Designing a nanobody against ketosteroid isomerase

The target was ketosteroid isomerase from Bacteroidota: MRDQSTIIERLIQAAYSGFNTRNINSVLSLVHPDIHWPKAFEGGYVNGRKEVETYWTRQWSEINPIVKTLAIKELEDGRVEVLVYQLVKDLEGNVIFDDNVKHIYEIRDELLFKMVIED

The starting nanobody, numbered sequentially along its chain, was: QVQLVETGGGLVQPGGSLRLSCAASGFSFRYYAMGWARQVPGKGLEWVSYIRTNGNTEYQDSVKGRFTISRDNAKSTVYLQMNSLKPEDTAVYYCATLTYIKKDDINVLSWGQGTQVTVSS

Computed backbone of the complex, before any changes:
């Protein structure tokens, strides 16, 4: 019987890999059609794959964010907490963010359904 | 070309209020922390307040409870609402574009031209 935590770890790692490599189709295949995703740095949320695609594509045209998973922890309520090292540079190479953040996920049908940024 | 333009300075009586605005252009405003610093006559430059991209704020102890920093990413503008002004608040106020680098280190990428605030009876 496959470990549920292994499936969740693979989902998170694949999503961050797709994000870091700017592989929009790869990462969109890992989010739920009704995804609820925060607009980091901007406030508010985007909803659904189309809005997320537009948001990430614009973000990647303006800055170079990279995320690295440091730890993954399943919470008592079934949500997934990911401790993330985030390095963001502007397009000229200046570091504009260099710290850890928490990504809190709700997973549905083995897809990313909702994310909240804490810290 | 990065530009920061401060407005809203002027002469005000002790106990009065002013609202400073800093209009930014030439960069993607939403991704940068912003701050206000001031140069008191005959003294060096001192930080007044910061606002991070997530909206978190920090204030110099002498202005806490009197000053409020805010930002409007849609207008690429940062504000400093200054209430209960005192003569010691007299300074040239500068807007700054900031980056965040661990341990609350702050790097300035750009400075504005400054706007004079004078608090005098």
């Amino acid at each position: 019987m496959r470990d549920q935590s292994t499936i969740i770890e693979r989902l998170i790692q694949a999503a961050y890999s797709g994000f870091n490599t700017r592989n929009i189709n790869s990462v969109l295949s890992l989010v739920h059609p009704d995804i609820h995703w925060p607009k980091a740095f901007e406030g508010g949320y985007v909803n659904g794959r189309k809005e997320v695609e537009t948001y990430w594509t614009r973000q990647w045209s303006e800055i170079n964010p990279i995320v690295k998973t440091l730890a993954i922890k399943e919470l008592e309520d079934g949500r997934v907490e990911v401790l993330v090292y985030q390095l963001v540079k502007d397009l000229e190479g200046n570091v504009i963010f260099d710290d850890n953040v928490k990504h809190i996920y709700e997973i549905r049908d083995e897809l990313l359904f909702k994310m909240v940024i804490e810290d | 070309q990065v530009q920061l333009v401060e407005t809203g300075g002027g002469l005000v009586q002790p106990g009065g209020s002013l609202r400073l605005s800093c209009a930014a252009s030439g960069f993607s405003f939403r991704y940068y922390a912003m701050g206000w610093a001031r140069q008191v006559p005959g003294k060096g430059l001192e930080w007044v307040s910061y606002i991070r991209t997530n909206g978190n704020t920090e204030y110099q102890d002498s202005v806490k409870g009197r000053f409020t920093i805010s930002r409007d990413n849609a207008k690429s503008t940062v504000y400093l609402q200054m209430n209960s002004l005192k003569p010691e608040d007299t300074a040239v106020y500068y807007c700054a574009t900031l980056t965040y680098i661990k341990k609350d280190d702050i790097n300035v990428l750009s400075w504005g031209q400054g706007t004079q605030v004078t608090v005098s009876s």

All structures, and all verdicts on whether binding rose, fell or held, came from computation rather than measurement.

Round one made the binder mutation Ser28→Tyr in CDR1, and the predicted interaction gained strength over the starting design. Serine had only grazed the target's Glu62, whereas tyrosine rested against it, so the added surface probably helped, even though binder Arg30 lost its salt bridge to target Glu42. This variant became the template, the design on which further mutations were made.

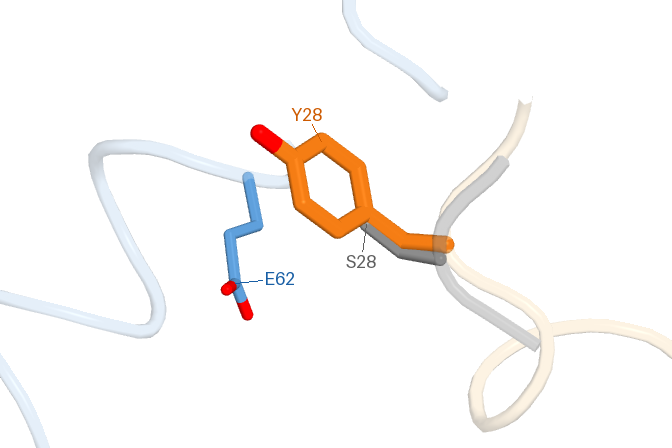
Ser28→Tyr beside target Glu62, with the old side chain gray, the new one orange and the target blue. Each close-up shows one of several predicted models, with close polar atoms joined by dashes; the description keeps to bonds found in a majority of the models.

After Tyr28→Thr and, in CDR3, Ile101→Thr, the binder showed a loss in predicted affinity. Position 101 skimmed the target's Val95 and Asp98 either way, but the short Thr28 no longer held against target Glu62. That seemed the likelier cause, and the return of Arg30's bridge to target Glu42 did not compensate. The template stayed.

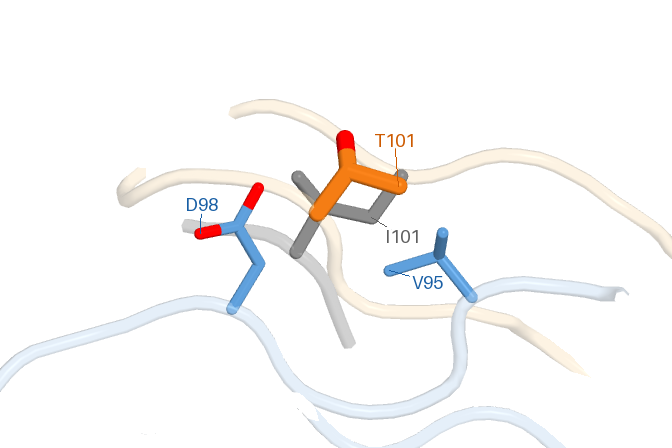
Ile101→Thr near target Val95 and Asp98.

Round three paired Tyr31→Asn with Tyr32→Met in CDR1, and the computed consequence was greatly weakened binding. Tyr31 had lain against the target's Phe41, Glu62 and Ile63, hydrogen-bonding to the glutamate, while Tyr32 had bonded to target Asp90 and covered Ile96. The variant could not be placed reliably and was dropped. Presumably neither replacement could match a tyrosine's combination of broad ring and hydroxyl.

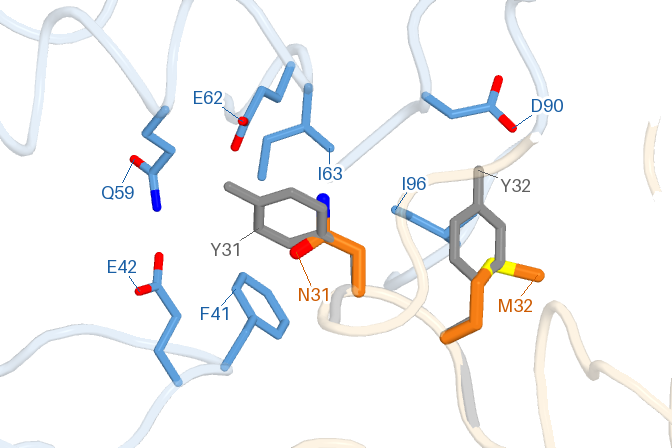
Tyr31→Asn and Tyr32→Met laid onto the template's pose, with target Phe41, Glu62, Asp90 and Ile96.

What Arg30→Lys did in round four, basically, was leave predicted binding as it was. Both side chains at this CDR1 position touched target Glu42, formed a salt bridge with Glu62 and sat near the target's like-charged Arg58. Lysine added a bridge to Glu42 without evident benefit, suggesting that either positive residue suited these acids. The template kept arginine.

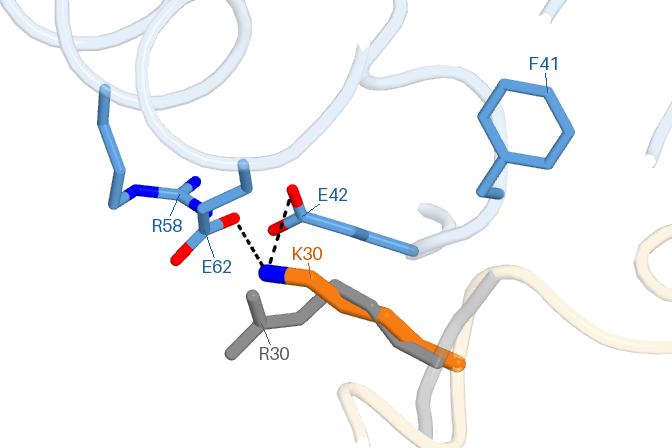
Arg30→Lys among target Glu42, Arg58 and Glu62.

In round five, the modelled effect of Tyr31→Gly with Leu109→Gly was severely detrimental. Leu109, in CDR3, had merely brushed target Asn94, so removing the ring at 31 probably mattered more, though glycines can also loosen loops. No dependable binding arrangement emerged, and neither mutation was kept.

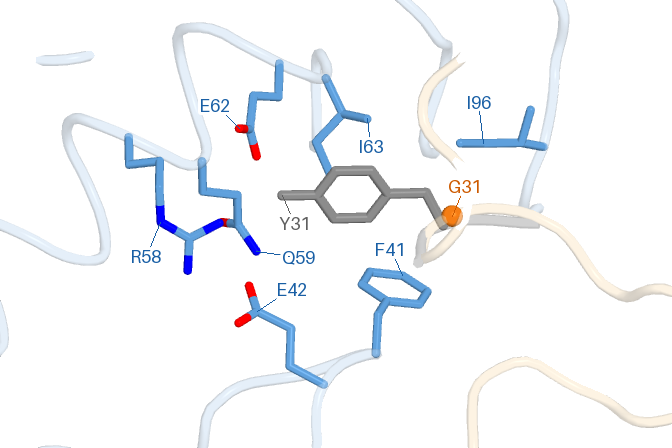
Tyr31→Gly on the template's pose, facing target Phe41, Glu62 and Ile63.

Round six combined Tyr31→Val with Thr53→Pro in CDR2, and the predicted interaction lost much of its strength against the template. Both original residues had leaned on target Phe41, and the variant's placement was too uncertain to read. Valine lacks tyrosine's reach and hydroxyl, and proline constrains the backbone, so either could have hurt. Both were discarded.

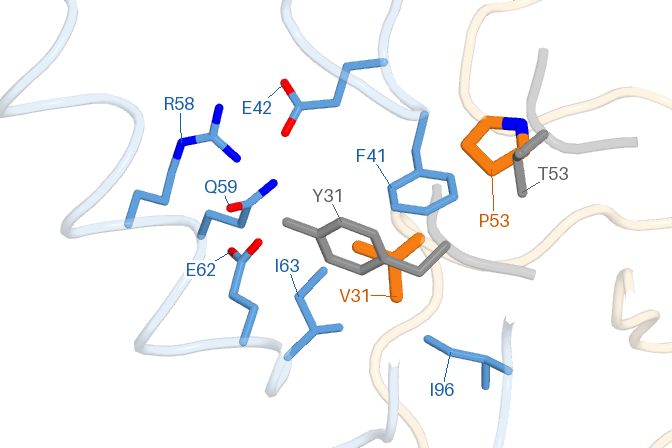
Tyr31→Val and Thr53→Pro near target Phe41, Glu62 and Ile63.

After Glu58→Asn in CDR2 and Asn107→Thr in CDR3, the round seven binder showed a gain in predicted affinity. Neither position held a steady target contact before or after. Elsewhere, however, binder Tyr31 now reached target Ile96, and binder Tyr100 settled against target Ile96 and Asp99. The benefit may therefore have come indirectly, through how the loops sat. Both mutations entered the template.

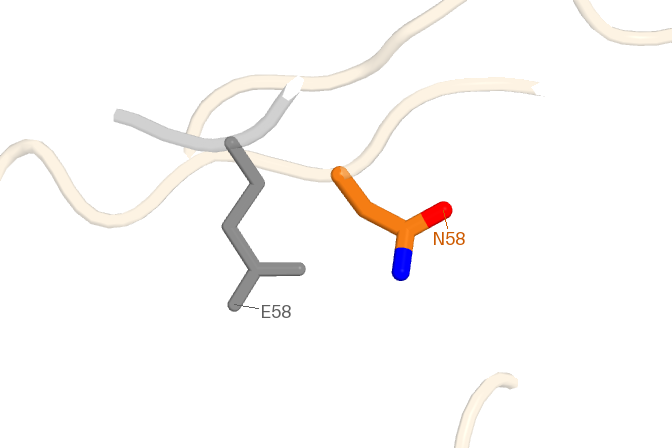
Binder Glu58→Asn, with no target residue close enough to draw.

Round eight brought Arg52→Asn in CDR2 and Ile101→Val in CDR3, and the computed consequence was strengthened binding. Old and new side chains alike made no lasting contact with the target, so the contacts did not explain the gain. The pair was carried forward.

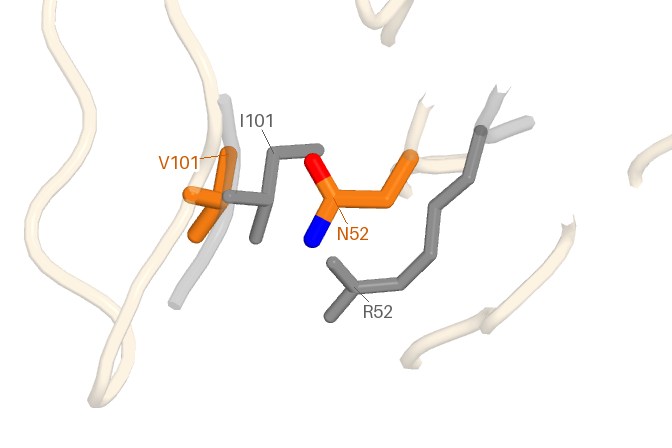
Arg52→Asn and Ile101→Val, with no target residue within drawing range.

What Thr99→Ile did in round nine was sharply reduce predicted binding. This CDR3 threonine had only lightly touched the target's Asn94 and Val95, yet changing it alone left no convincing complex. Its small size or its hydroxyl may have supported the loop's shape, something those faint contacts could not establish. Threonine stayed.

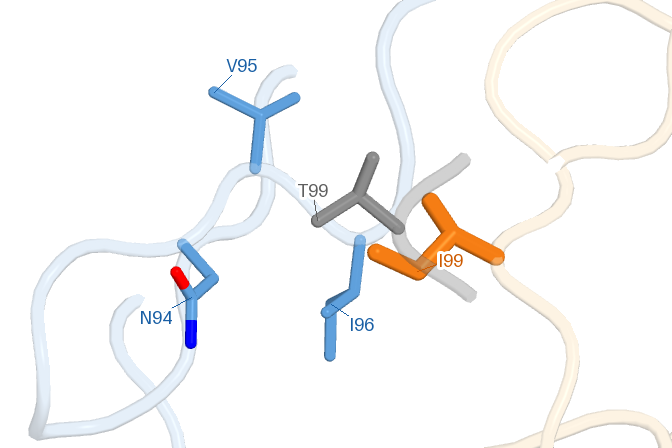
Binder Thr99→Ile beside target Asn94, Val95 and Ile96.

In round ten, the effect of Tyr31→Asn with Asn54→Ser on modelled binding was strongly detrimental. Asn54, in CDR2, had been at the fringe of target Phe97 and Asp119, whereas Tyr31 had engaged target Phe41, Glu62, Ile63 and Ile96. The variant found no trustworthy position and was set aside. As in round three, a small polar asparagine seemed a poor match for that largely hydrophobic patch.

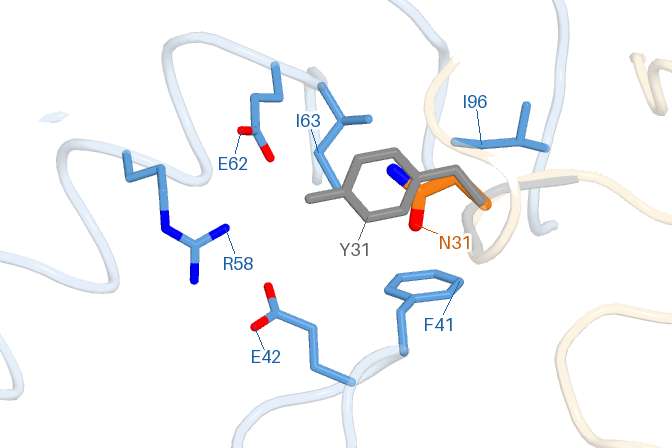
Tyr31→Asn overlaid on the template's pose, with target Phe41, Glu62, Ile63 and Ile96.

Round eleven put Thr99→Trp and Lys102→Tyr into CDR3, and the predicted interaction lost a great deal of strength. Lys102 had held the target's Asp98 through a salt bridge and a hydrogen bond to its backbone, and a neutral tyrosine could not supply that charge pairing. Tryptophan, meanwhile, added bulk where isoleucine had already fared badly. With no reliable structure, either explanation remained open, and the template stood.

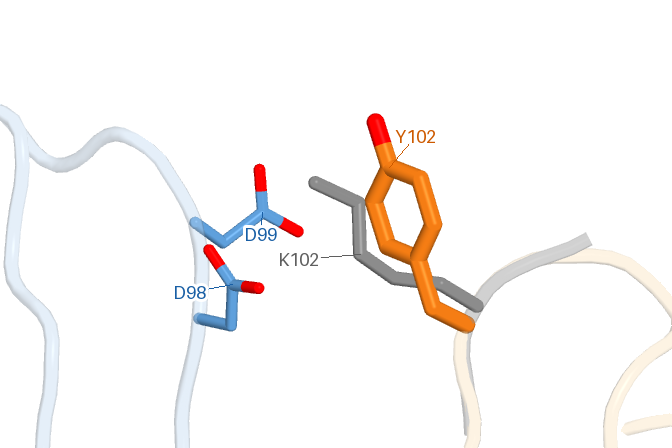
Lys102→Tyr on the template's pose, beside target Asp98 and Asp99.

After Tyr31→His and Tyr100→Ala in round twelve, the binder showed a large loss in expected affinity. Tyr100, in CDR3, had stretched along the target strand from Ile96 to Asp99, hydrogen-bonding to Asp99 and pairing backbone to backbone with Val95. Alanine could in principle keep the backbone bond but little else, and histidine offered a smaller, more polar ring at 31. The variant's own contacts were uncertain, and it was not retained.

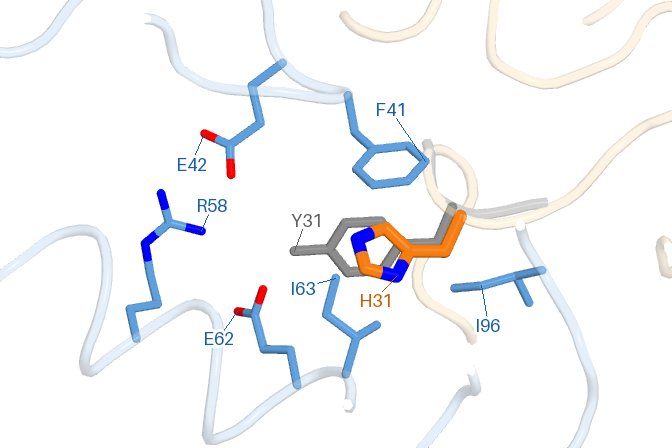
Tyr31→His laid onto the template's pose, near target Phe41, Glu62, Ile63 and Ile96.

Round thirteen introduced Thr53→Ser and Ile106→Phe, and the predicted consequence was stronger binding. Serine preserved the contact with target Phe41, suggesting that threonine's methyl group was dispensable. Position 106, in CDR3, had no stable target contact with either side chain. The contacts thus left the improvement unexplained, and both mutations joined the template.

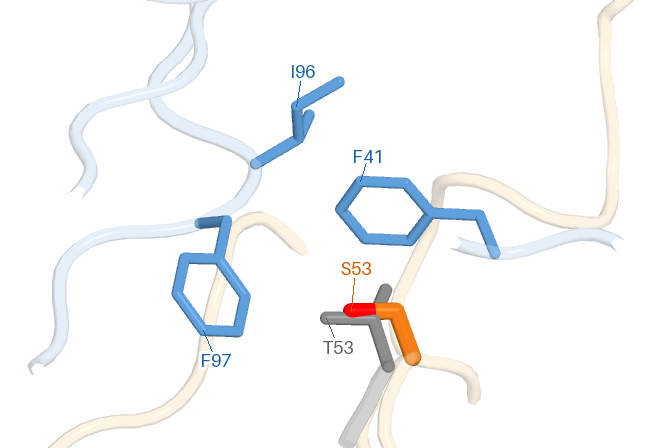
Thr53→Ser with target Phe41, Ile96 and Phe97.

What Tyr31→Arg and Ser53→Pro did in round fourteen was cut computed binding drastically. Both replaced residues had met target Phe41, and no credible fit was found without them. A flexible, charged arginine plausibly suited that hydrophobic surface poorly, despite target Glu62 nearby, and proline may have distorted CDR2. The template was unchanged.

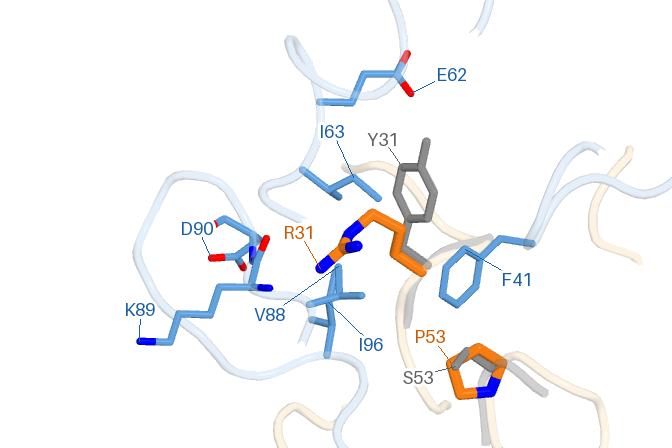
Tyr31→Arg and Ser53→Pro on the template's pose, with target Phe41, Glu62, Ile63 and Ile96.

In round fifteen, the predicted effect of Tyr32→Glu with Tyr100→Glu was heavily detrimental. Both rings had contacted target Ile96, with Tyr32 hydrogen-bonded to target Asp90 and Tyr100 to target Asp99. Glutamates would strip away that packing and bring negative charge toward acidic residues, which probably explained why no well-defined complex appeared. Neither was adopted.

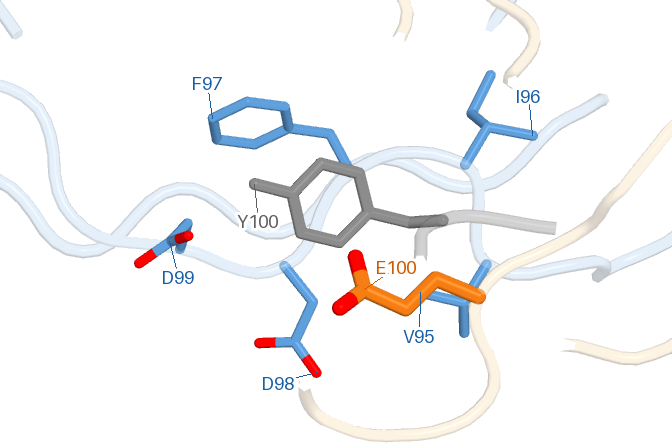
Tyr100→Glu on the template's pose, along target Val95 to Asp99.

With Tyr31→Pro and Ser53→Ala in round sixteen, the modelled interaction fell far below the template's strength. Ala53 still touched target Phe41, and Pro31 met Phe41 and Ile96, but position 31 lost target Ile63 and Glu62, including the hydrogen bond. Binder Arg30 also lost its bridge to Glu62. Its separation from target Arg58 and a new contact between binder Tyr28 and target Ile63 did not make up the difference, suggesting that the grip on Glu62 mattered. The variant was dropped.

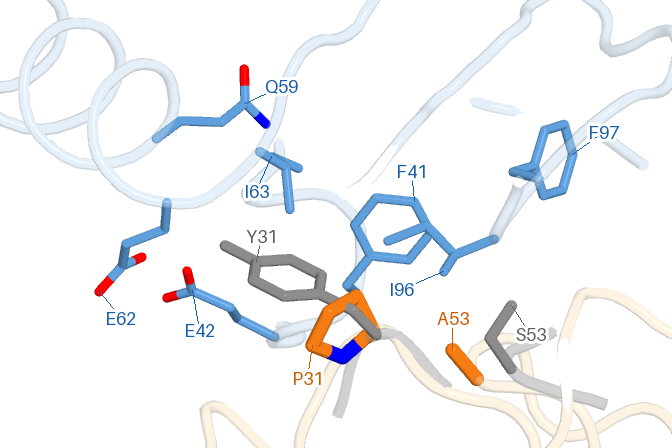
Tyr31→Pro and Ser53→Ala near target Phe41, Glu62, Ile63 and Ile96.

The best design was therefore the template from round thirteen, carrying Ser28→Tyr, Arg52→Asn, Thr53→Ser, Glu58→Asn, Ile101→Val, Ile106→Phe and Asn107→Thr. It was predicted to bind far better than the starting nanobody, with a confidently modelled interface.

Its sequence was: QVQLVETGGGLVQPGGSLRLSCAASGFYFRYYAMGWARQVPGKGLEWVSYINSNGNTNYQDSVKGRFTISRDNAKSTVYLQMNSLKPEDTAVYYCATLTYVKKDDFTVLSWGQGTQVTVSS

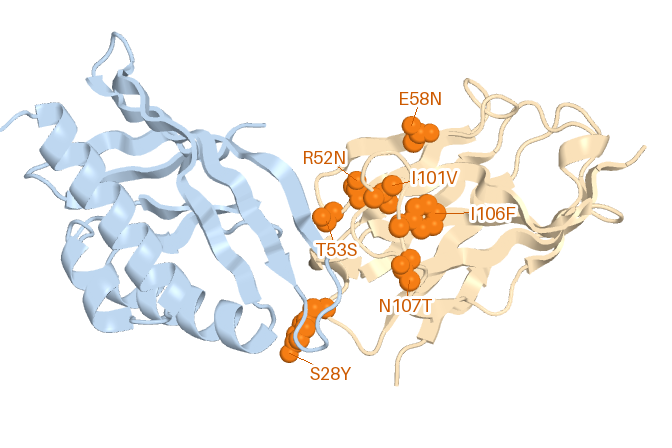
The final complex, with the target pale blue, the binder pale orange and the side chains that differ from the start as orange spheres.

Against this target, the predictions favored tyrosines at binder positions 31, 32 and 100, where they covered hydrophobic surface around target Phe41, Ile63, Ile96 and Phe97 while hydrogen-bonding to neighboring acids. Every variant that replaced one fared far worse, although each also carried a second mutation. Around that core, they favored tyrosine at 28 against target Glu62, arginine or lysine at 30 for target Glu42 and Glu62, and a small residue such as serine at 53 beside target Phe41. Lysine at 102, facing target Asp98, also seemed worth keeping.

The predictions disfavored larger hydrophobic residues in place of binder Thr99 and, on the evidence of paired mutations only, proline at 53 and negative charge at 32 and 100. The gains they did show came with the central tyrosines left intact, through changes at the rim of the interface or at loop positions with no steady hold on the target.